Student: The target is linear gramicidin synthase subunit D from Streptomyces, or possibly one domain of it: MESEMLALVARIWRDVLAVETIEPTDDFFELGGHSLLGSQVLARLGKETGARLSLRLFAECPTLESFAHAVDAEVRAGRR

The starting nanobody, numbered sequentially along its chain, is: QVQLQESGGGLVQAGGSLRLSCAKSGRPLVIIEMGWFRQAPGKEREFVAAITWSGGITNYADSVKGRFTILRDKGMNTAYLQMNSLEPEDTAVYYCAAMMIGEDPDEDGDFWGQGTQVTVSS

Computed backbone of the complex, before any changes:
């Protein structure tokens, strides 16, 4: 279940950041991310998941695995 | 209110240098990242450079690597873009951008300056 969210987030990060590989501990900004790329990630995830996601996720959860965990939590909270 | 005040643009000959500044003022939002984008007439806005506030991680567009340096002064809530070896194709309006977050998630977002013109003459 969380592995499905991790895979989705990883795919989106790879596409948006234009990188071939990402490890769970990689930091969005260290991979070349910046605020507009972050907004693109959030827009795609919002479309895929229906969740309302904020840029603060990158500040609080900048690694792939921490970000994916936070997205999964937001998706579950939105379903009540 | 939150404001991003840009300064330092102007006219310079090719090969010259300029230093842009962007200072944040107003509401005490937390800066996560600051940077610059630029837009030449008839072209799309493009990324130039950005720096993260806490860790100082920098990213640059390929077209400016080695010529431009982004710096931050956390105490002044200010980012600087040192632009060296300027070329006519660097001519554009430069917009400061910042990712900031507040106490309430509704305050989070990307914030933009009004832009400052940089013109590089041959």

Tutor: Every structure and binding effect we discuss is predicted by computation, not measured in a laboratory.

Student: Would serine in place of the binder's Ile32, with arginine in place of Glu33, strengthen its grip?

Tutor: No, the predicted grip is far weaker. In this CDR1 pair, Ile32 rests against the target's Ala59, while Glu33 lies against its Phe29 and His34 and hydrogen-bonds to its Ser35 backbone. The variant has no reliable docking arrangement, and this result alone cannot tell us which swap is responsible.

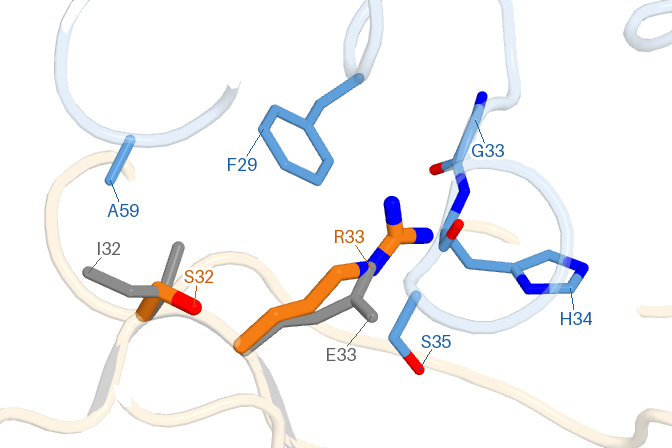
Serine in place of Ile32 and arginine in place of Glu33, overlaid on the earlier pose near target Phe29, His34 and Ala59, with old side chains gray, new ones orange and target residues blue. Each close-up shows one of several predicted models, with close polar atoms joined by dashes; the text goes by what most predictions agree on, which may be fewer bonds.

Student: Sort arginine in place of Glu33, by itself, into one of three bins: stronger binder, weaker binder or no change.

Tutor: A much weaker binder, as modelled, again without a dependable pose. So this swap is damaging even with Ile32 present. Arginine is long and positively charged, and probably fits poorly where glutamate accepts a hydrogen bond from the target's backbone.

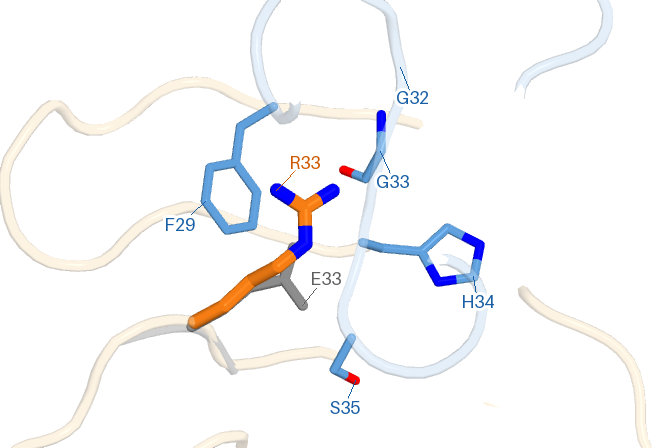
Arginine in place of Glu33, overlaid on the earlier pose beside target Phe29, His34 and Ser35.

Student: If built, would a variant with valine in place of Ile57, aspartate in place of Asn59 and glycine in place of Glu103 beat the running best?

Tutor: Probably not; it is predicted to fall far short, so we keep the starting design. In CDR2, Ile57 leans on the target's Phe29 and Glu30, and Asn59 hydrogen-bonds to the backbone of its Phe29 and Gly33. Glu103 in CDR3 only grazes target Arg56. The variant finds no convincing pose. Aspartate lacks asparagine's hydrogen-bond donor, which could matter, but the swaps cannot be separated.

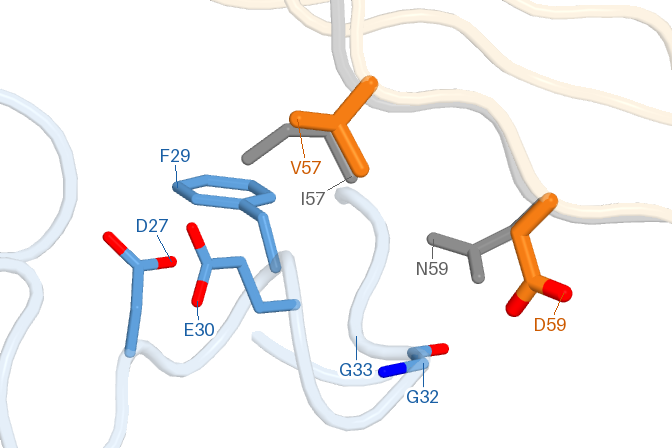
Valine in place of Ile57 and aspartate in place of Asn59, overlaid on the earlier pose near target Phe29, Glu30 and Gly33.

Student: Does binding survive valine in place of Ile32, tyrosine in place of Asp108 and proline in place of Asp110?

Tutor: No, it is predicted to weaken sharply. In CDR3, Asp108 forms a salt bridge with the target's Arg56 and a hydrogen bond with its Ser54, while Asp110 hydrogen-bonds to its Ser35 and Ser39. No trustworthy pose remains. Losing the salt bridge, constraining the loop with proline or shortening the side chain beside target Ala59 could each contribute.

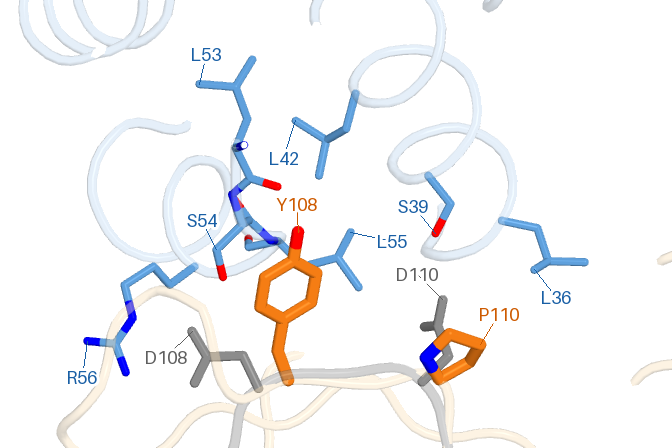
Tyrosine in place of Asp108 and proline in place of Asp110, overlaid on the earlier pose near target Ser39, Ser54 and Arg56.

Student: How does tyrosine in place of Met99 change binding?

Tutor: It badly erodes predicted binding. This CDR3 methionine nestles among the target's Phe29, Ser35 and Leu55, whereas the tyrosine variant cannot be placed with confidence. A flexible, nonpolar chain may suit that space better than a rigid ring with a hydroxyl.

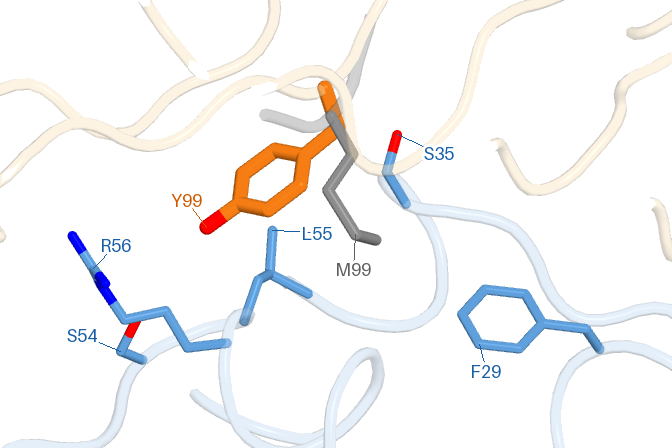
Tyrosine in place of Met99, with target Phe29, Ser35 and Leu55.

Student: What happens if we go with glutamine in place of Glu33, asparagine in place of Asp104 and glutamate in place of Pro105?

Tutor: Predicted binding improves, and this variant becomes the running best. Gln33 stays against the target's Phe29 and His34, but its hydrogen bond goes to the backbone of Gly33 instead of Ser35. In CDR3, position 104 goes from brushing target Arg56 to bonding with it through the binder's backbone. Glu105 keeps proline's contact with Arg56 and adds target Ser54. The binder's Asp110 also settles against Ser35. Closer engagement around Arg56 may help, though no single swap can take the credit.

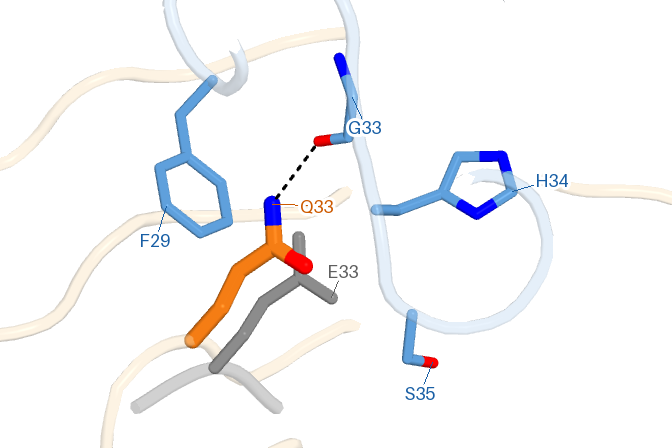
Glutamine in place of Glu33, with target Phe29, Gly33, His34 and Ser35.

Student: Would leucine in place of Ile32, with aspartate in place of Glu103, strengthen the grip?

Tutor: No, the modelled grip weakens. In the running best, Ile32 touches the target's Phe29 and Ala59, but leucine reaches only Ala59. Position 103 skims target Arg56 either way. Elsewhere, the binder's Asp108 stops packing against Arg56, and Asp110 loses its hydrogen bond to target Ser35. Isoleucine's branching may fit better, although the second swap clouds that inference.

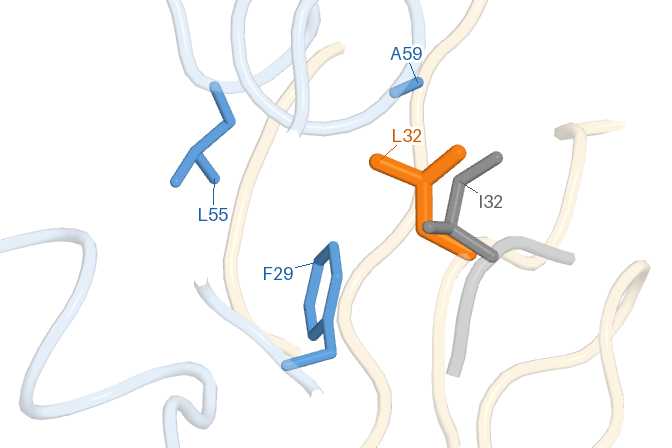
Leucine in place of Ile32, with target Phe29, Leu55 and Ala59.

Student: Which bin for leucine in place of Asp110: stronger, weaker or no change?

Tutor: Essentially no change in predicted binding, so the running best keeps aspartate. Leucine gives up the hydrogen bond to the target's Ser35 but lies against both Ser35 and Leu36, and the binder's Gln33 gains a bond to the Ser35 backbone. The gains apparently offset the loss, suggesting that position 110 does not need a charge.

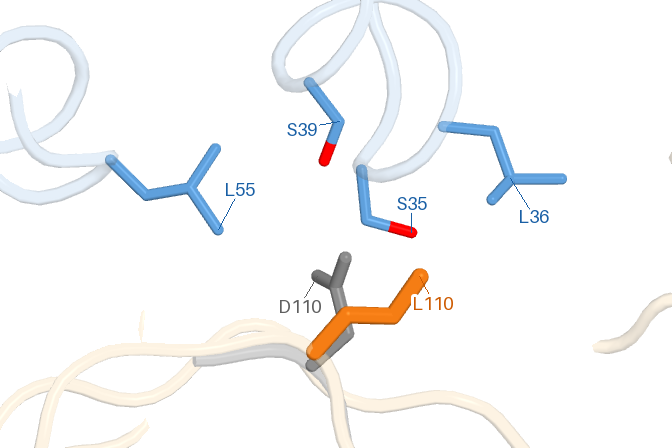
Leucine in place of Asp110, with target Ser35, Leu36 and Ser39.

Student: Would a variant with glutamine in place of Met99 beat the running best?

Tutor: Probably not; its predicted binding falls far below. Methionine here touches the target's Phe29 and Ser35, and glutamine yields no credible pose. The two are similar in length, so the polar amide is a likely culprit. Together with the tyrosine result, this suggests a site that wants both flexibility and nonpolar character.

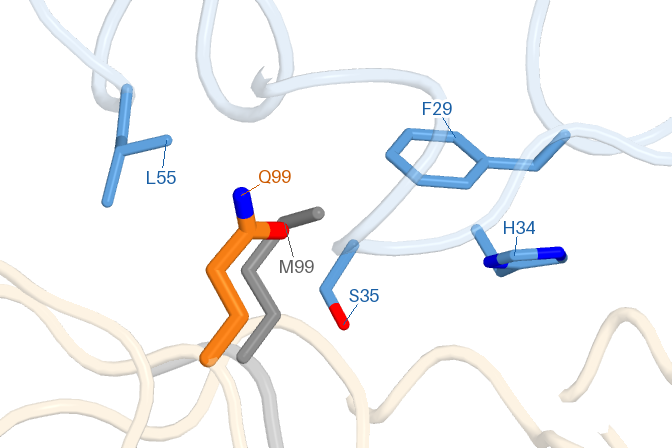
Glutamine in place of Met99, with target Phe29, His34, Ser35 and Leu55.

Student: Does binding survive arginine in place of Gln33?

Tutor: No, computed binding drops steeply. Glutamine fits against the target's Phe29 and His34 and bonds to its Gly33 backbone, while arginine again leaves the pose uncertain. Since neutral glutamine is accommodated, arginine's size or positive charge is a likelier problem than the absence of a negative charge.

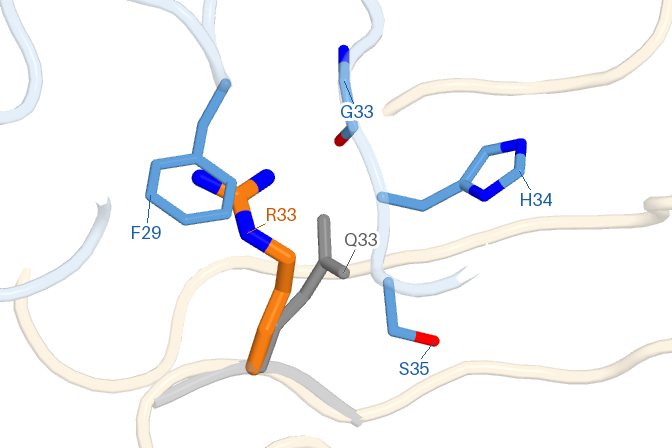
Arginine in place of Gln33, overlaid on the earlier pose beside target Phe29, Gly33 and His34.

Student: Briefly, how does leucine in place of Met100, with glutamate in place of Asp110, change binding?

Tutor: It boosts predicted binding, and both swaps enter the running best. Neither methionine nor leucine at CDR3 position 100 has a consistent target contact. Glu110 keeps the hydrogen bond to the target's Ser35 but no longer packs against it. These contacts do not explain the gain.

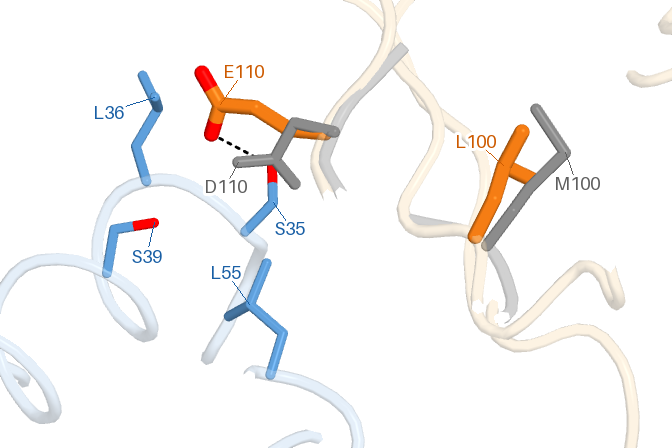
Glutamate in place of Asp110 and leucine in place of Met100, with target Ser35, Leu36 and Ser39.

Student: What happens with proline in place of Ile57 and glutamate in place of Asp108?

Tutor: Predicted binding gets much weaker. Pro57 still meets the target's Phe29 and Glu30, and Glu108 retains the hydrogen bond to its Ser54 and the salt bridge to its Arg56. However, both Glu108 and the binder's Glu105 lose their packing against Arg56. That seems little for so large a drop; proline might also strain CDR2.

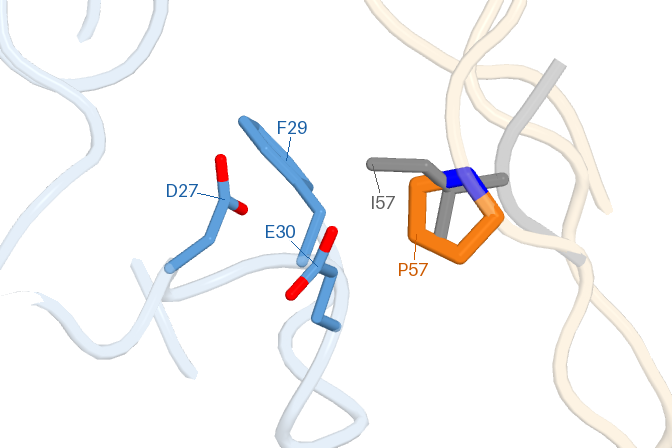
Proline in place of Ile57, with target Asp27, Phe29 and Glu30.

Student: Would glutamine in place of Asn59, with leucine in place of Gly109, tighten the grip?

Tutor: No, it is expected to loosen it greatly. Gln59 still touches the target's Gly32, but its hydrogen bond moves from the Phe29 backbone to that of Glu30. In CDR3, Leu109 only brushes target Leu55 and Arg56, where glycine brushed Leu55. The binder's Ile57 loses Phe29, and its Glu105 loses Ser54 and Arg56. The added bulk may unseat both loops.

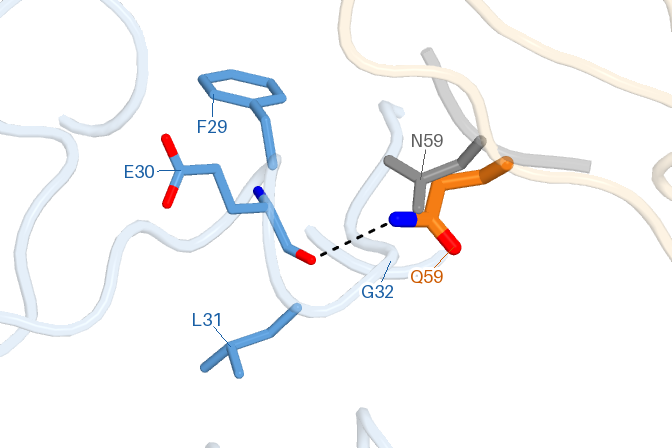
Glutamine in place of Asn59, with target Phe29, Glu30 and Gly32.

Student: Stronger, weaker or no change for phenylalanine in place of Glu110?

Tutor: A stronger binder in the prediction, and the new running best. Glutamate offers a hydrogen bond to the target's Ser35, whereas the ring spreads across its Ser35, Gly38, Ser39, Leu42 and Leu55. The binder's Met99 also gains target His34, and Ile101 gains Leu55. Small helical residues beside two leucines plausibly leave a hollow that a broad, nonpolar ring fills. Leucine at 110 reached neither Leu42 nor Leu55, which may explain why it only matched aspartate.

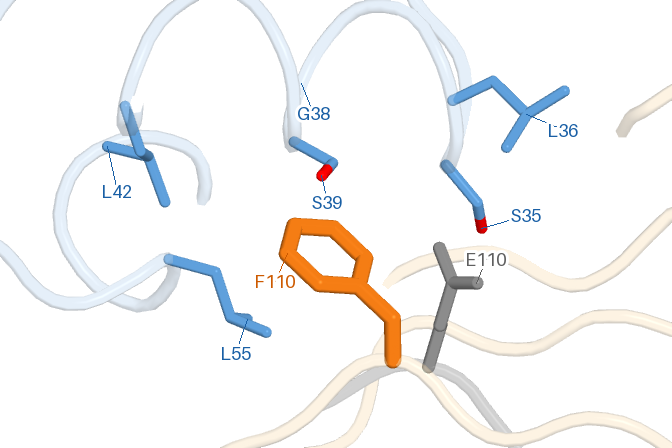
Phenylalanine in place of Glu110, with target Ser35, Gly38, Ser39, Leu42 and Leu55.

Student: Would phenylalanine in place of Ile57, phenylalanine in place of Ala98 and glutamine in place of Phe110 beat the running best?

Tutor: Probably not; the prediction puts it far behind. Phe57 keeps the target's Glu30 but loses Phe29. At the base of CDR3, Ala98 just grazes target Ser35, and Phe98 makes no lasting contact. Gln110 touches and hydrogen-bonds to Ser35 but leaves the rest of the hollow. The binder's Met99 trades target His34 for Leu55, which Ile101 loses. Removing the ring probably hurts, though the other swaps may too.

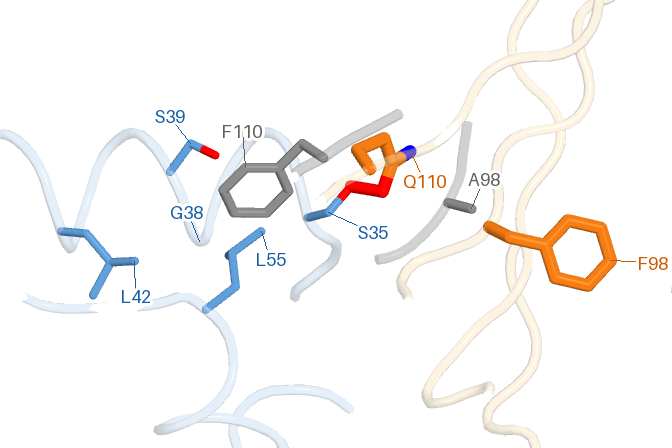
Glutamine in place of Phe110 and phenylalanine in place of Ala98, with target Ser35, Gly38, Ser39, Leu42 and Leu55.

Student: Does binding come through phenylalanine in place of Asn104 intact?

Tutor: No, modelled binding weakens. The backbone hydrogen bond to the target's Arg56 persists, and the ring adds no contact. The binder's Glu105 is no longer near the like-charged target Glu74, which should help, but Met99 again trades His34 for Leu55 and Ile101 loses Leu55. A subtle shift of CDR3 may be the cost.

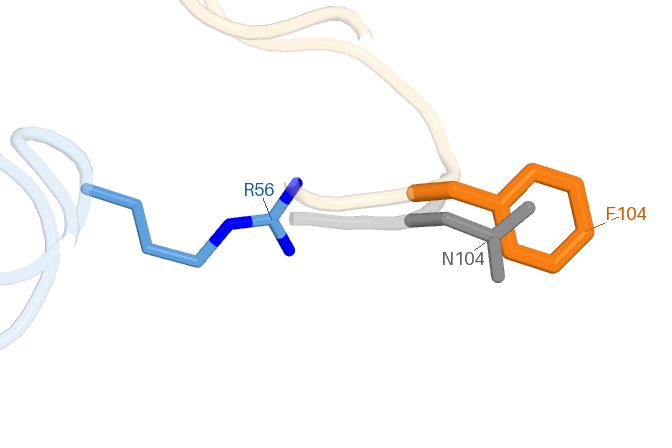
Phenylalanine in place of Asn104, with target Arg56.

Student: How does tyrosine in place of Gln33, with isoleucine in place of Ala97, change binding?

Tutor: It severely erodes predicted binding. Gln33 sits against the target's Phe29 and His34 and bonds to its Gly33 backbone, while Ala97, at the start of CDR3, hardly reaches target Ser35. The variant has no reliable pose. Crowding at position 33 would fit the arginine results, but the larger side chain at 97 could also be responsible.

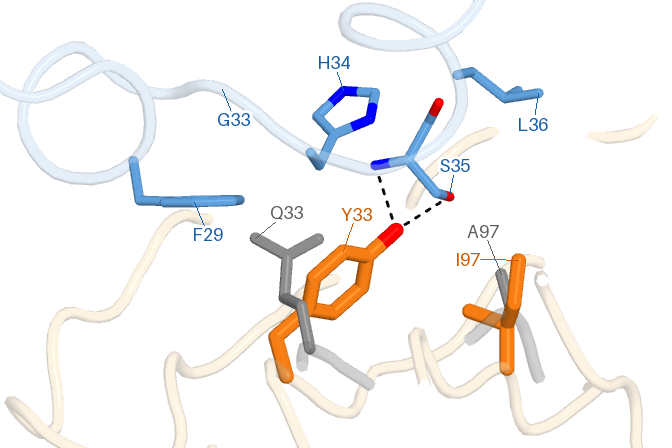
Tyrosine in place of Gln33 and isoleucine in place of Ala97, overlaid on the earlier pose near target Phe29, His34 and Ser35.

Student: Which design comes out best overall?

Tutor: The one carrying Gln33, Leu100, Asn104, Glu105 and Phe110. It has a confidently modelled interface and is predicted to bind far better than the starting design: QVQLQESGGGLVQAGGSLRLSCAKSGRPLVIIQMGWFRQAPGKEREFVAAITWSGGITNYADSVKGRFTILRDKGMNTAYLQMNSLEPEDTAVYYCAAMLIGENEDEDGFFWGQGTQVTVSS

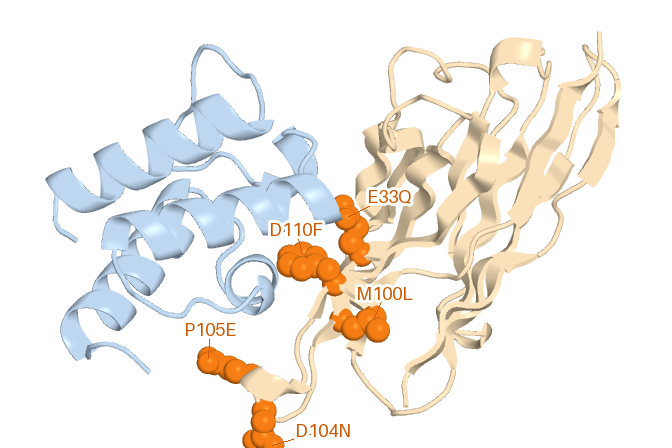
The whole final complex, with the target pale blue, the binder pale orange and side chains that differ from the start as orange spheres.

Student: So what does this target want from a binder?

Tutor: Around the target's Phe29 and His34, the predictions favor flexible, nonpolar Met99 and a medium-sized polar residue such as Gln33. The binder's Ile32, Thr52 and Ile57 add packing on Phe29, and Asn59 bonds to its backbone. Framework residues Phe37, Phe47 and Trp112 cover the target's His34 and Leu36.

For the hollow by the target's Gly38, Leu42 and Leu55, they favor a nonpolar ring, Phe110. Around its Ser54 and Arg56, they favor short, acidic Asp108, packing from Ile101 and Glu105, and backbone hydrogen bonds from Gly102 and Asn104, although Glu105 lies near the like-charged target Glu74.

They argue against arginine at binder position 33, tyrosine or glutamine at 99, and phenylalanine at 104. Changes at 32, 57, 59 and 108 also call for caution, though those fare poorly only in combinations, so their individual costs remain unknown.